# Mutating a helical minibinder against a Brix domain protein

The target was a Brix domain-containing protein from Methanobrevibacter sp.

Target sequence: MLISTSRKPSQKTRKFCKNLAHATGSNSVNRGKMNMRELLLKALEVDEFNLAIVNEIKGNPSRISFYSNKGELLLSILIGASEESEKMNIAPSQLKIVSEVSELDVLHKILDMDLVYKAEENYILISKSDDSVAKINFINKFGEKINFQINVKKILEVSND

Starting 69-residue binder: MSVEELFKMLEILAAYFYRRLAIQRARIRAYGGGEEAEMMLDILEDLFEDLIDRLQARIYRAERKRRSQ

The predicted pose of the binder on its target:
Amino acid sequence: MLISTSRKPSQKTRKFCKNLAHATGSNSVNRGKMNMRELLLKALEVDEFNLAIVNEIKGNPSRISFYSNKGELLLSILIGASEESEKMNIAPSQLKIVSEVSELDVLHKILDMDLVYKAEENYILISKSDDSVAKINFINKFGEKINFQINVKKILEVSND
Amino acid sequence: MSVEELFKMLEILAAYFYRRLAIQRARIRAYGGGEEAEMMLDILEDLFEDLIDRLQARIYRAERKRRSQ
């Protein structure tokens, strides 16, 4: 997956994109002056199937929109996230997804990861939350939850192809 | 109108919109305007940027479809 931002991102948003890229085995690219056509062409050029755009409000990452490299909007979510720059100890090529929130199951296709019923280590946990739609946690190859967490506040769109 | 002209037109409209937003922010700050007014402009800017990105993605998708036939 190729990850970029809205224009003029804060350092907090840049760190979030770097952490997301490291956790998922994705590549982050600076938005610069690129429009969406140029970003989508860049995803094709580097053989990435999907593009993620991280938007911010007041310098805080607030939205992720996932597009196919054909320009189809696949998923759009409102988020709250912390910027953590710790050693992750994740093997991204072997990541699996455990999901309790069916509306977010599409992430297994977007991230190109197997959706499984349970896992012991090296997986993404999408769990229900009392005060948000979901929490996305990362469990490293030692079975430990890392400090990088994404709160899903709202699901704005899901592709219904 | 060509696809290139349509993309350029959207960039021109976006630049105009961002310029108008910057003027309104300067007015709010000059008058000691409320945090609420600045927050509403931040939300509007975010929504507009997302809208432009979505429109450009749709035009790109139509362009890709025509080239792949």

The binder made most of its contacts through helix 2. Its acidic middle faced the target's R7, R31 and R63, while its Y60 lay between a target helix (R37, L40, L41) and loop (N69 to G71). From helix 1, E4 and F7 reached the target's R37.

All structures and effects described here came from computation, and none was confirmed by experiment.

## 1. E4S and A57I

The binder's E4 formed a salt bridge with target R37, and A57, on helix 2, touched target Y67 and G71. Together, the mutations were predicted to weaken binding. I57 added contact with target M36, but S4 found no steady partner. Losing the bridge or crowding position 57 could have been responsible.

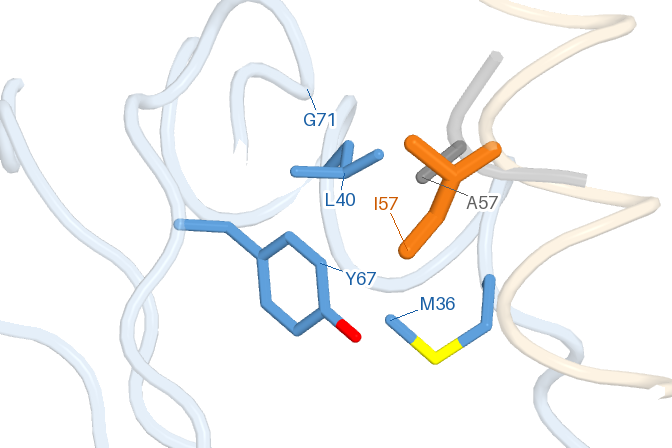
A57I beside target M36, L40, Y67 and G71, with the old side chain gray, the new one orange and target residues blue. Dashes in these pictures mark polar contacts in a single prediction; a bond that most other predictions lack is treated as absent in the text.

## 2. F7Y and R61H

The binder's F7 rested against target R37, and R61, late in helix 2, against the target's K70 to E72 loop. This variant's predicted grip was about the same as the starting design's. Y7 kept its contact, while H61 touched target G71 and hydrogen-bonded to the K70 backbone. Both positions seemed to tolerate these swaps.

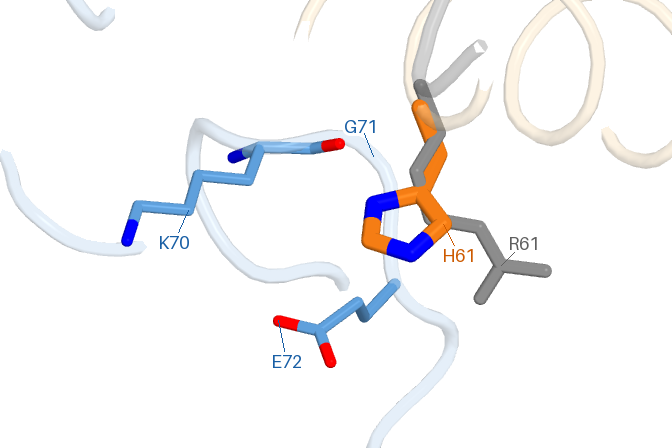
R61H with target K70, G71 and E72.

## 3. Q56W and R61K

On helix 2, Q56 touched target N35 and M36 and hydrogen-bonded to the M36 backbone, while R61 lay along the target loop. As modelled, the pair left binding essentially unaffected. W56 reached target R37 but gave up the hydrogen bond, and K61 only grazed the loop. Gains and losses may have cancelled.

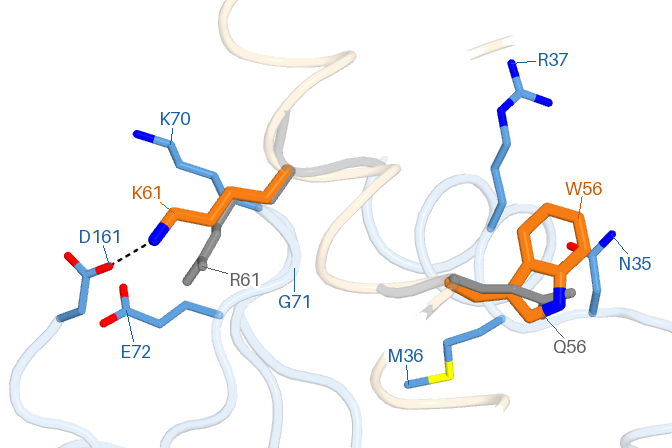
Q56W and R61K with target N35 to R37 and K70 to E72.

## 4. E4S and D53S

The binder's E4 paired with target R37, while D53, midway along helix 2, formed a salt bridge with target R31 and touched M36. The sequence containing both serines was predicted to bind far more loosely and could not be placed reliably. E4S had been part of a milder decline in variant 1, which suggested that losing the D53 carboxylate mattered.

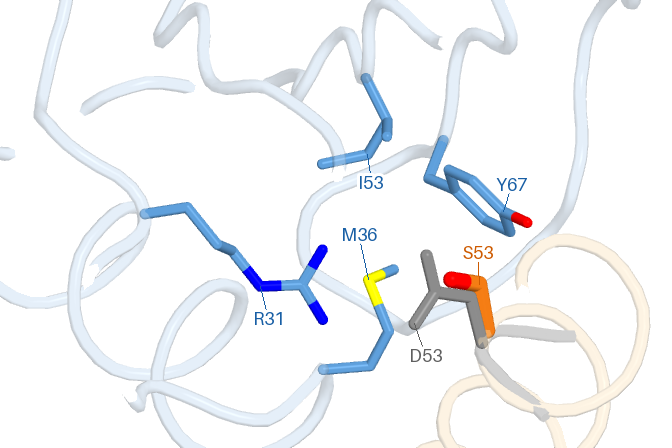
D53S laid onto the earlier pose, with target R31, M36, I53 and Y67.

## 5. D50E and A57E

On helix 2, D50 touched target R63, and A57 sat against target Y67 and G71. These mutations greatly weakened predicted binding, leaving the arrangement uncertain. Burying a charge at the largely nonpolar site around position 57 was a plausible cause, though D50E may have contributed.

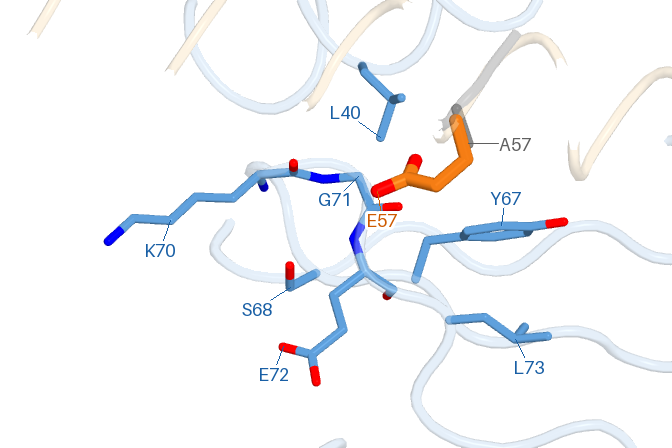
A57E laid onto the earlier pose, with target L40, Y67, G71 and E72.

## 6. E49T and Y60N

The binder's E49, on helix 2, touched target S6 and hydrogen-bonded to the R7 backbone. Its Y60 contacted target R37, L40, L41, K70 and G71 and bonded to the N69 backbone. The variant's computed grip was far looser, and no dependable complex emerged. Asparagine probably could not cover the ring's hydrophobic patch, and threonine removed a charge near target R7.

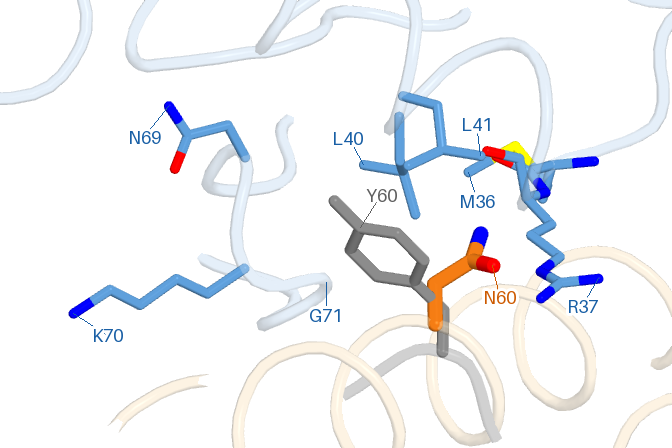
Y60N laid onto the earlier pose, with target R37, L40, L41 and K70.

## 7. D42S and A57L

D42, on helix 2, only brushed target I57 and K58, while the binder's A57 touched target Y67 and G71. The modelled pair appeared to leave binding about where it was. S42 hydrogen-bonded to the target's K58 backbone, and L57 reached M36 and L40. However, the binder's Y60 lost its hold on target L41, N69 and G71, so leucine may have gained ground at its neighbour's expense.

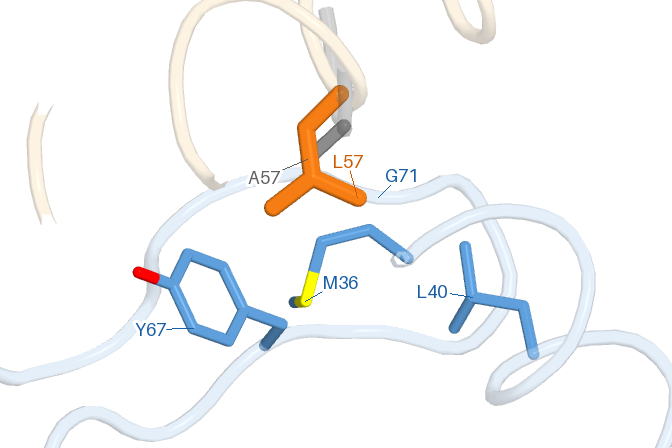
A57L with target M36, L40, Y67 and G71.

## 8. F7I and E49K

The binder's F7 leaned on target R37, and E49 met the target's S6 and R7 loop. This sequence was predicted to bind much more loosely, with no trustworthy placement. A lysine beside target R7 would invite repulsion, although losing the F7 ring could also have hurt.

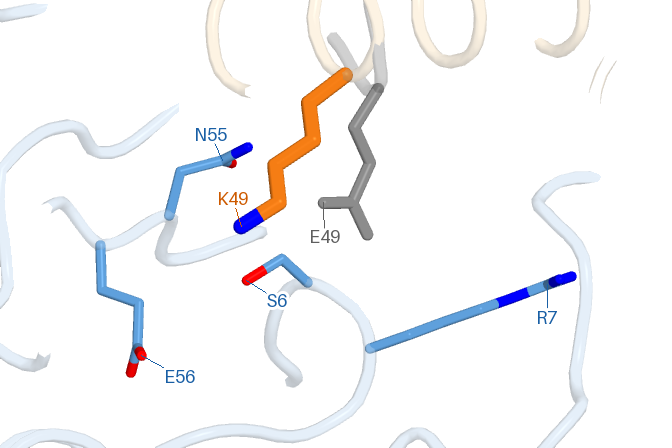
E49K laid onto the earlier pose, with target S6, R7, N55 and E56.

## 9. F7M and D53Y

The binder's F7 touched target R37, and D53 paired with target R31. The mutations sharply weakened predicted binding, and the position of the binder became uncertain. Tyrosine could not supply the salt bridge and may have been too bulky. The share due to F7M was unclear.

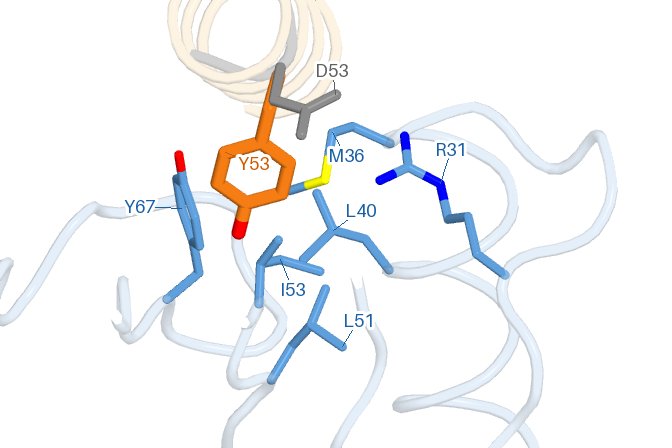
D53Y laid onto the earlier pose, with target R31, M36, I53 and Y67.

## 10. D46E and E49D

On helix 2, D46 hydrogen-bonded to target N55, touched I57 and formed a salt bridge with R63. The binder's E49 met target S6 and R7. This variant's predicted grip was tighter, and it became the best design so far, carrying both mutations forward.

The longer E46 hydrogen-bonded to target S6, N55 and the E56 backbone, although it left R63 and approached E56's like charge. The shorter D49 kept its backbone bond and lay against both S6 and R7. The binder's Y18 and E45 also gained contact with target R7 and K8, respectively. Exchanging side-chain lengths apparently fitted this loop better while preserving charge, but neither mutation was tried alone.

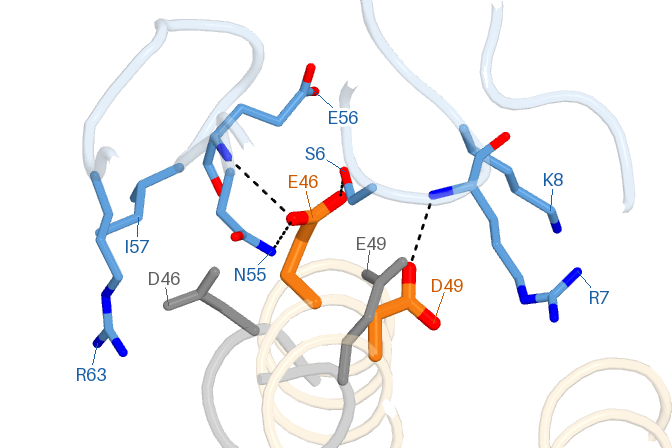
D46E and E49D with target S6, R7, K8, N55, E56 and R63.

## 11. E4K and D53G

The binder's E4 and D53 paired with target R37 and R31, respectively. Modelling these mutations suggested severely impaired binding relative to variant 10 and gave no reliable complex. Both salt-bridging acids were gone, lysine would tend to repel the arginine, and glycine may have destabilized helix 2.

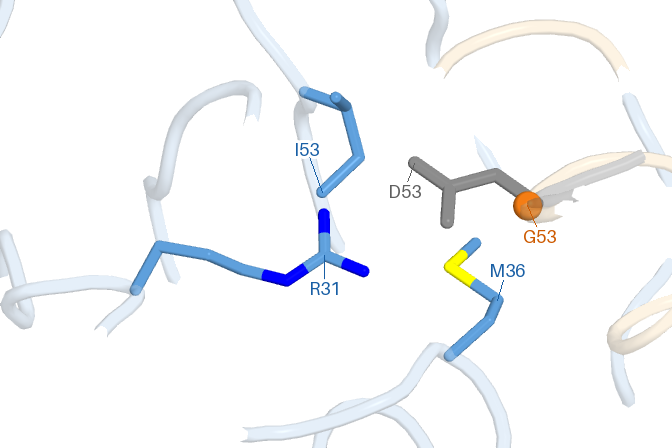
D53G laid onto the earlier pose, with target R31, M36 and I53.

## 12. F7L and D49E

The binder's F7 touched target R37, and D49 nestled against target S6 and R7. The sequence containing both mutations was predicted to bind far more loosely. L7 still touched R37 and E49 kept the backbone bond, but the binder's Y18 and E45 lost target R7 and K8. This suggested that E46 worked best alongside the shorter acid, though F7L confounded the comparison.

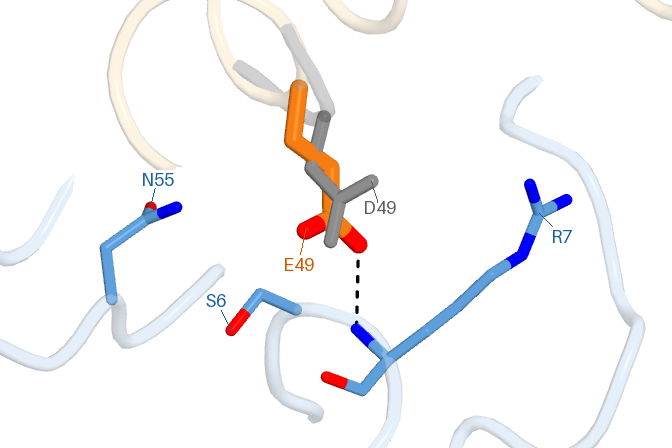
D49E with target S6, R7 and N55.

## 13. M39Y and Y60L

Early in helix 2, M39 touched target K58. The binder's Y60 spanned target L40, L41 and the N69 to G71 loop. The pair weakened predicted binding. Y39 kept the K58 contact, but L60 touched only target R37, and the binder's E63 lost its salt bridge to that residue. Leucine seemed to lack the ring's reach.

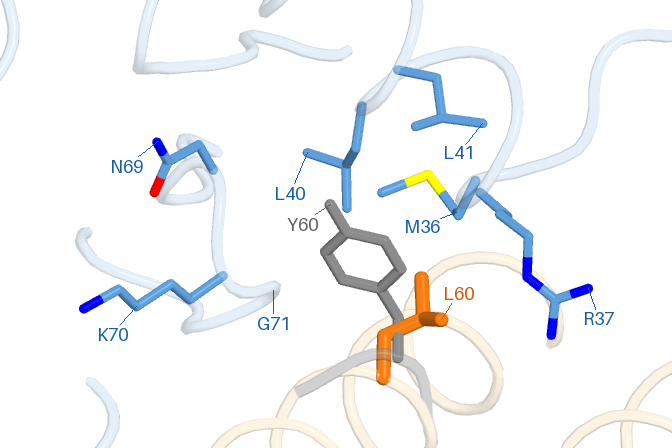
Y60L with target R37, L40, L41, N69, K70 and G71.

## 14. A57F and R61Q

The binder's A57 now touched target M36, Y67 and G71, and R61 touched target G71 and E72. The variant's computed grip was much looser. Q61 kept those contacts, and F57 extended to target L40, L51 and I53. Yet the binder's D53 lost target M36, and its R54 lost a salt bridge to target E157. The large ring may have wedged helix 2 out of position.

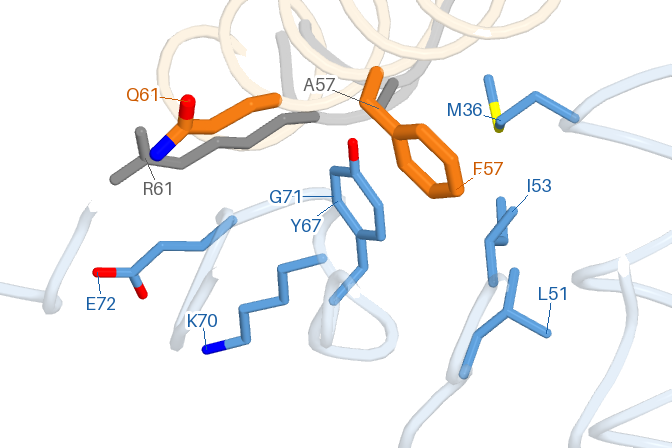
A57F and R61Q with target M36, L51, I53, Y67, G71 and E72.

## 15. D49Y and D53F

The binder's D49 bonded to the target's R7 backbone, and D53 paired with target R31. The modelled mutations appeared to impair binding greatly, with no convincing placement. Two acids facing arginines had become bulky, uncharged rings, probably spoiling both charge pairing and fit.

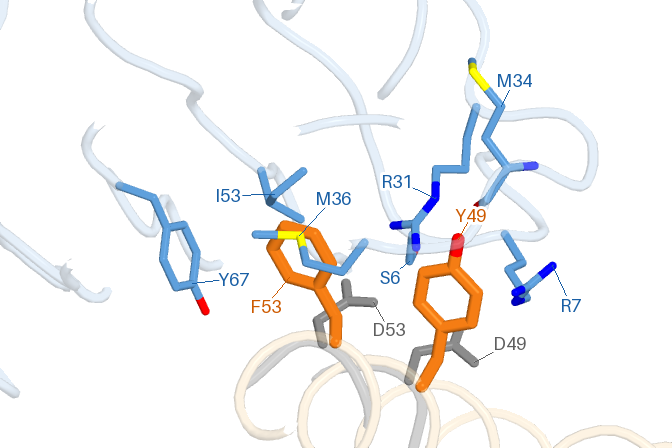
D49Y and D53F laid onto the earlier pose, with target S6, R7, R31 and M36.

## 16. D53T and A57I

The binder's D53 met target R31 and M36, and A57 touched target M36, Y67 and G71. This sequence was predicted to bind far more loosely. I57 kept alanine's partners and T53 still touched M36, but the R31 salt bridge vanished, as did the binder's Y18 and E45 contacts. The missing charge was a likely cause, and two beta-branched residues may also have strained the helix.

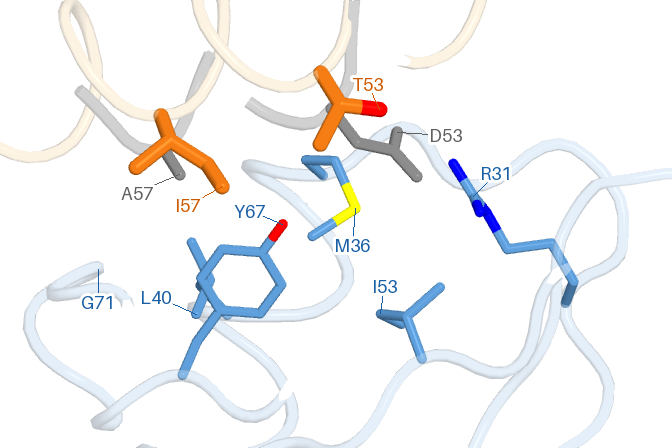
D53T and A57I with target R31, M36, Y67 and G71.

## 17. Y18H and Y60R

Y18, on helix 1, rested against target R7, while the binder's Y60 covered target L40 and L41. The mutations markedly weakened predicted binding and left the complex ill-defined. Arginine would bring positive charge onto leucines flanked by target R37 and K70, a likely mismatch. The effect of Y18H could not be separated.

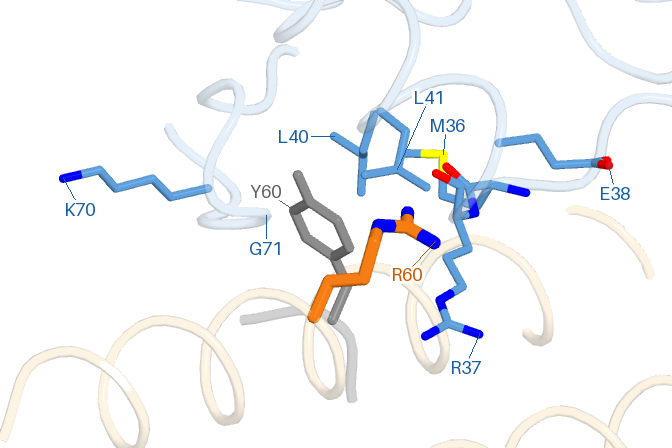
Y60R laid onto the earlier pose, with target R37, L40, L41 and K70.

## 18. Y60F and R61V

The binder's Y60 touched target L40, L41, K70 and G71 and hydrogen-bonded to the N69 backbone. Its R61 lay against target G71 and E72. This variant's predicted grip was tighter than variant 10's, and both mutations were kept.

F60 gave up the hydrogen bond and G71 but added target R37 and L44, while V61 preserved arginine's contacts. The binder's Q56 also gained a hydrogen bond to the target's R37 backbone. Removing the hydroxyl may have let the ring settle among the leucines, although valine could share the credit.

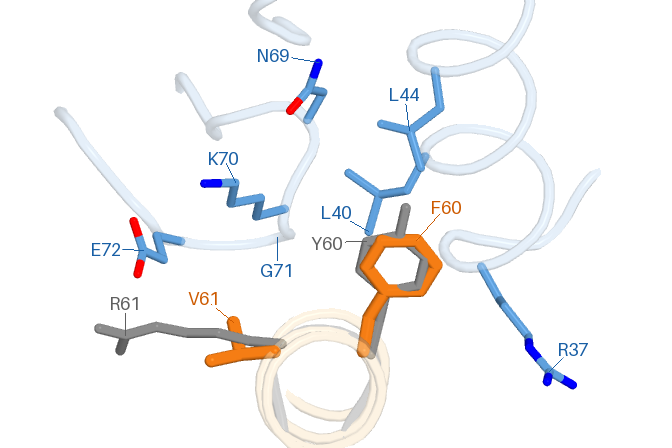
Y60F and R61V with target R37, L40, L44 and N69 to E72.

## What this target wants from a binder

The best design overall carried D46E, E49D, Y60F and R61V. It had a confidently modelled interface and was predicted to bind better than the start.

Final sequence: MSVEELFKMLEILAAYFYRRLAIQRARIRAYGGGEEAEMMLDILEELFDDLIDRLQARIFVAERKRRSQ

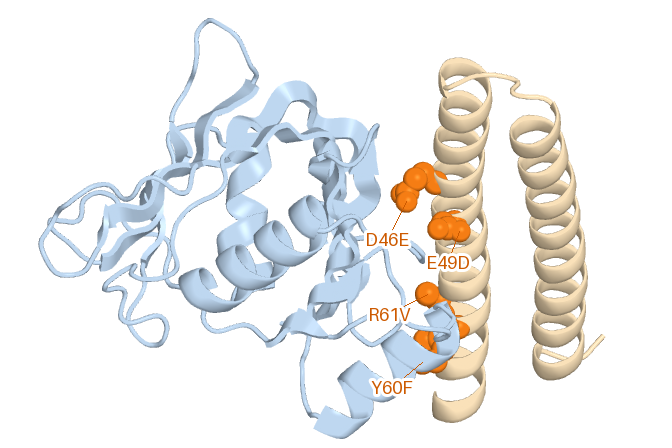
The final complex, with the target pale blue, the binder pale orange and the changed side chains as orange spheres.

Because mutations came in pairs, single-position preferences remained inferences. The predictions favored acids along the middle of binder helix 2: glutamate at 46 for hydrogen bonds to target S6 and N55, aspartate at 49 against S6 and R7, and aspartate at 53 for the salt bridge to R31. Every variant that replaced D53 fared far worse.

Further along, they favored an aromatic ring at binder position 60, with phenylalanine covering target L40, L41 and L44 in the best design. Alanine sufficed at 57, where leucine was tolerated but larger residues never brought a gain. Position 61 was more permissive, accepting histidine, lysine or valine. The best design also kept E4, F7 and E63 around target R37.

The predictions argued against removing the acids at binder positions 49 and 53, putting charge or a large ring at 57, and replacing the ring at 60 with a polar, basic or aliphatic side chain.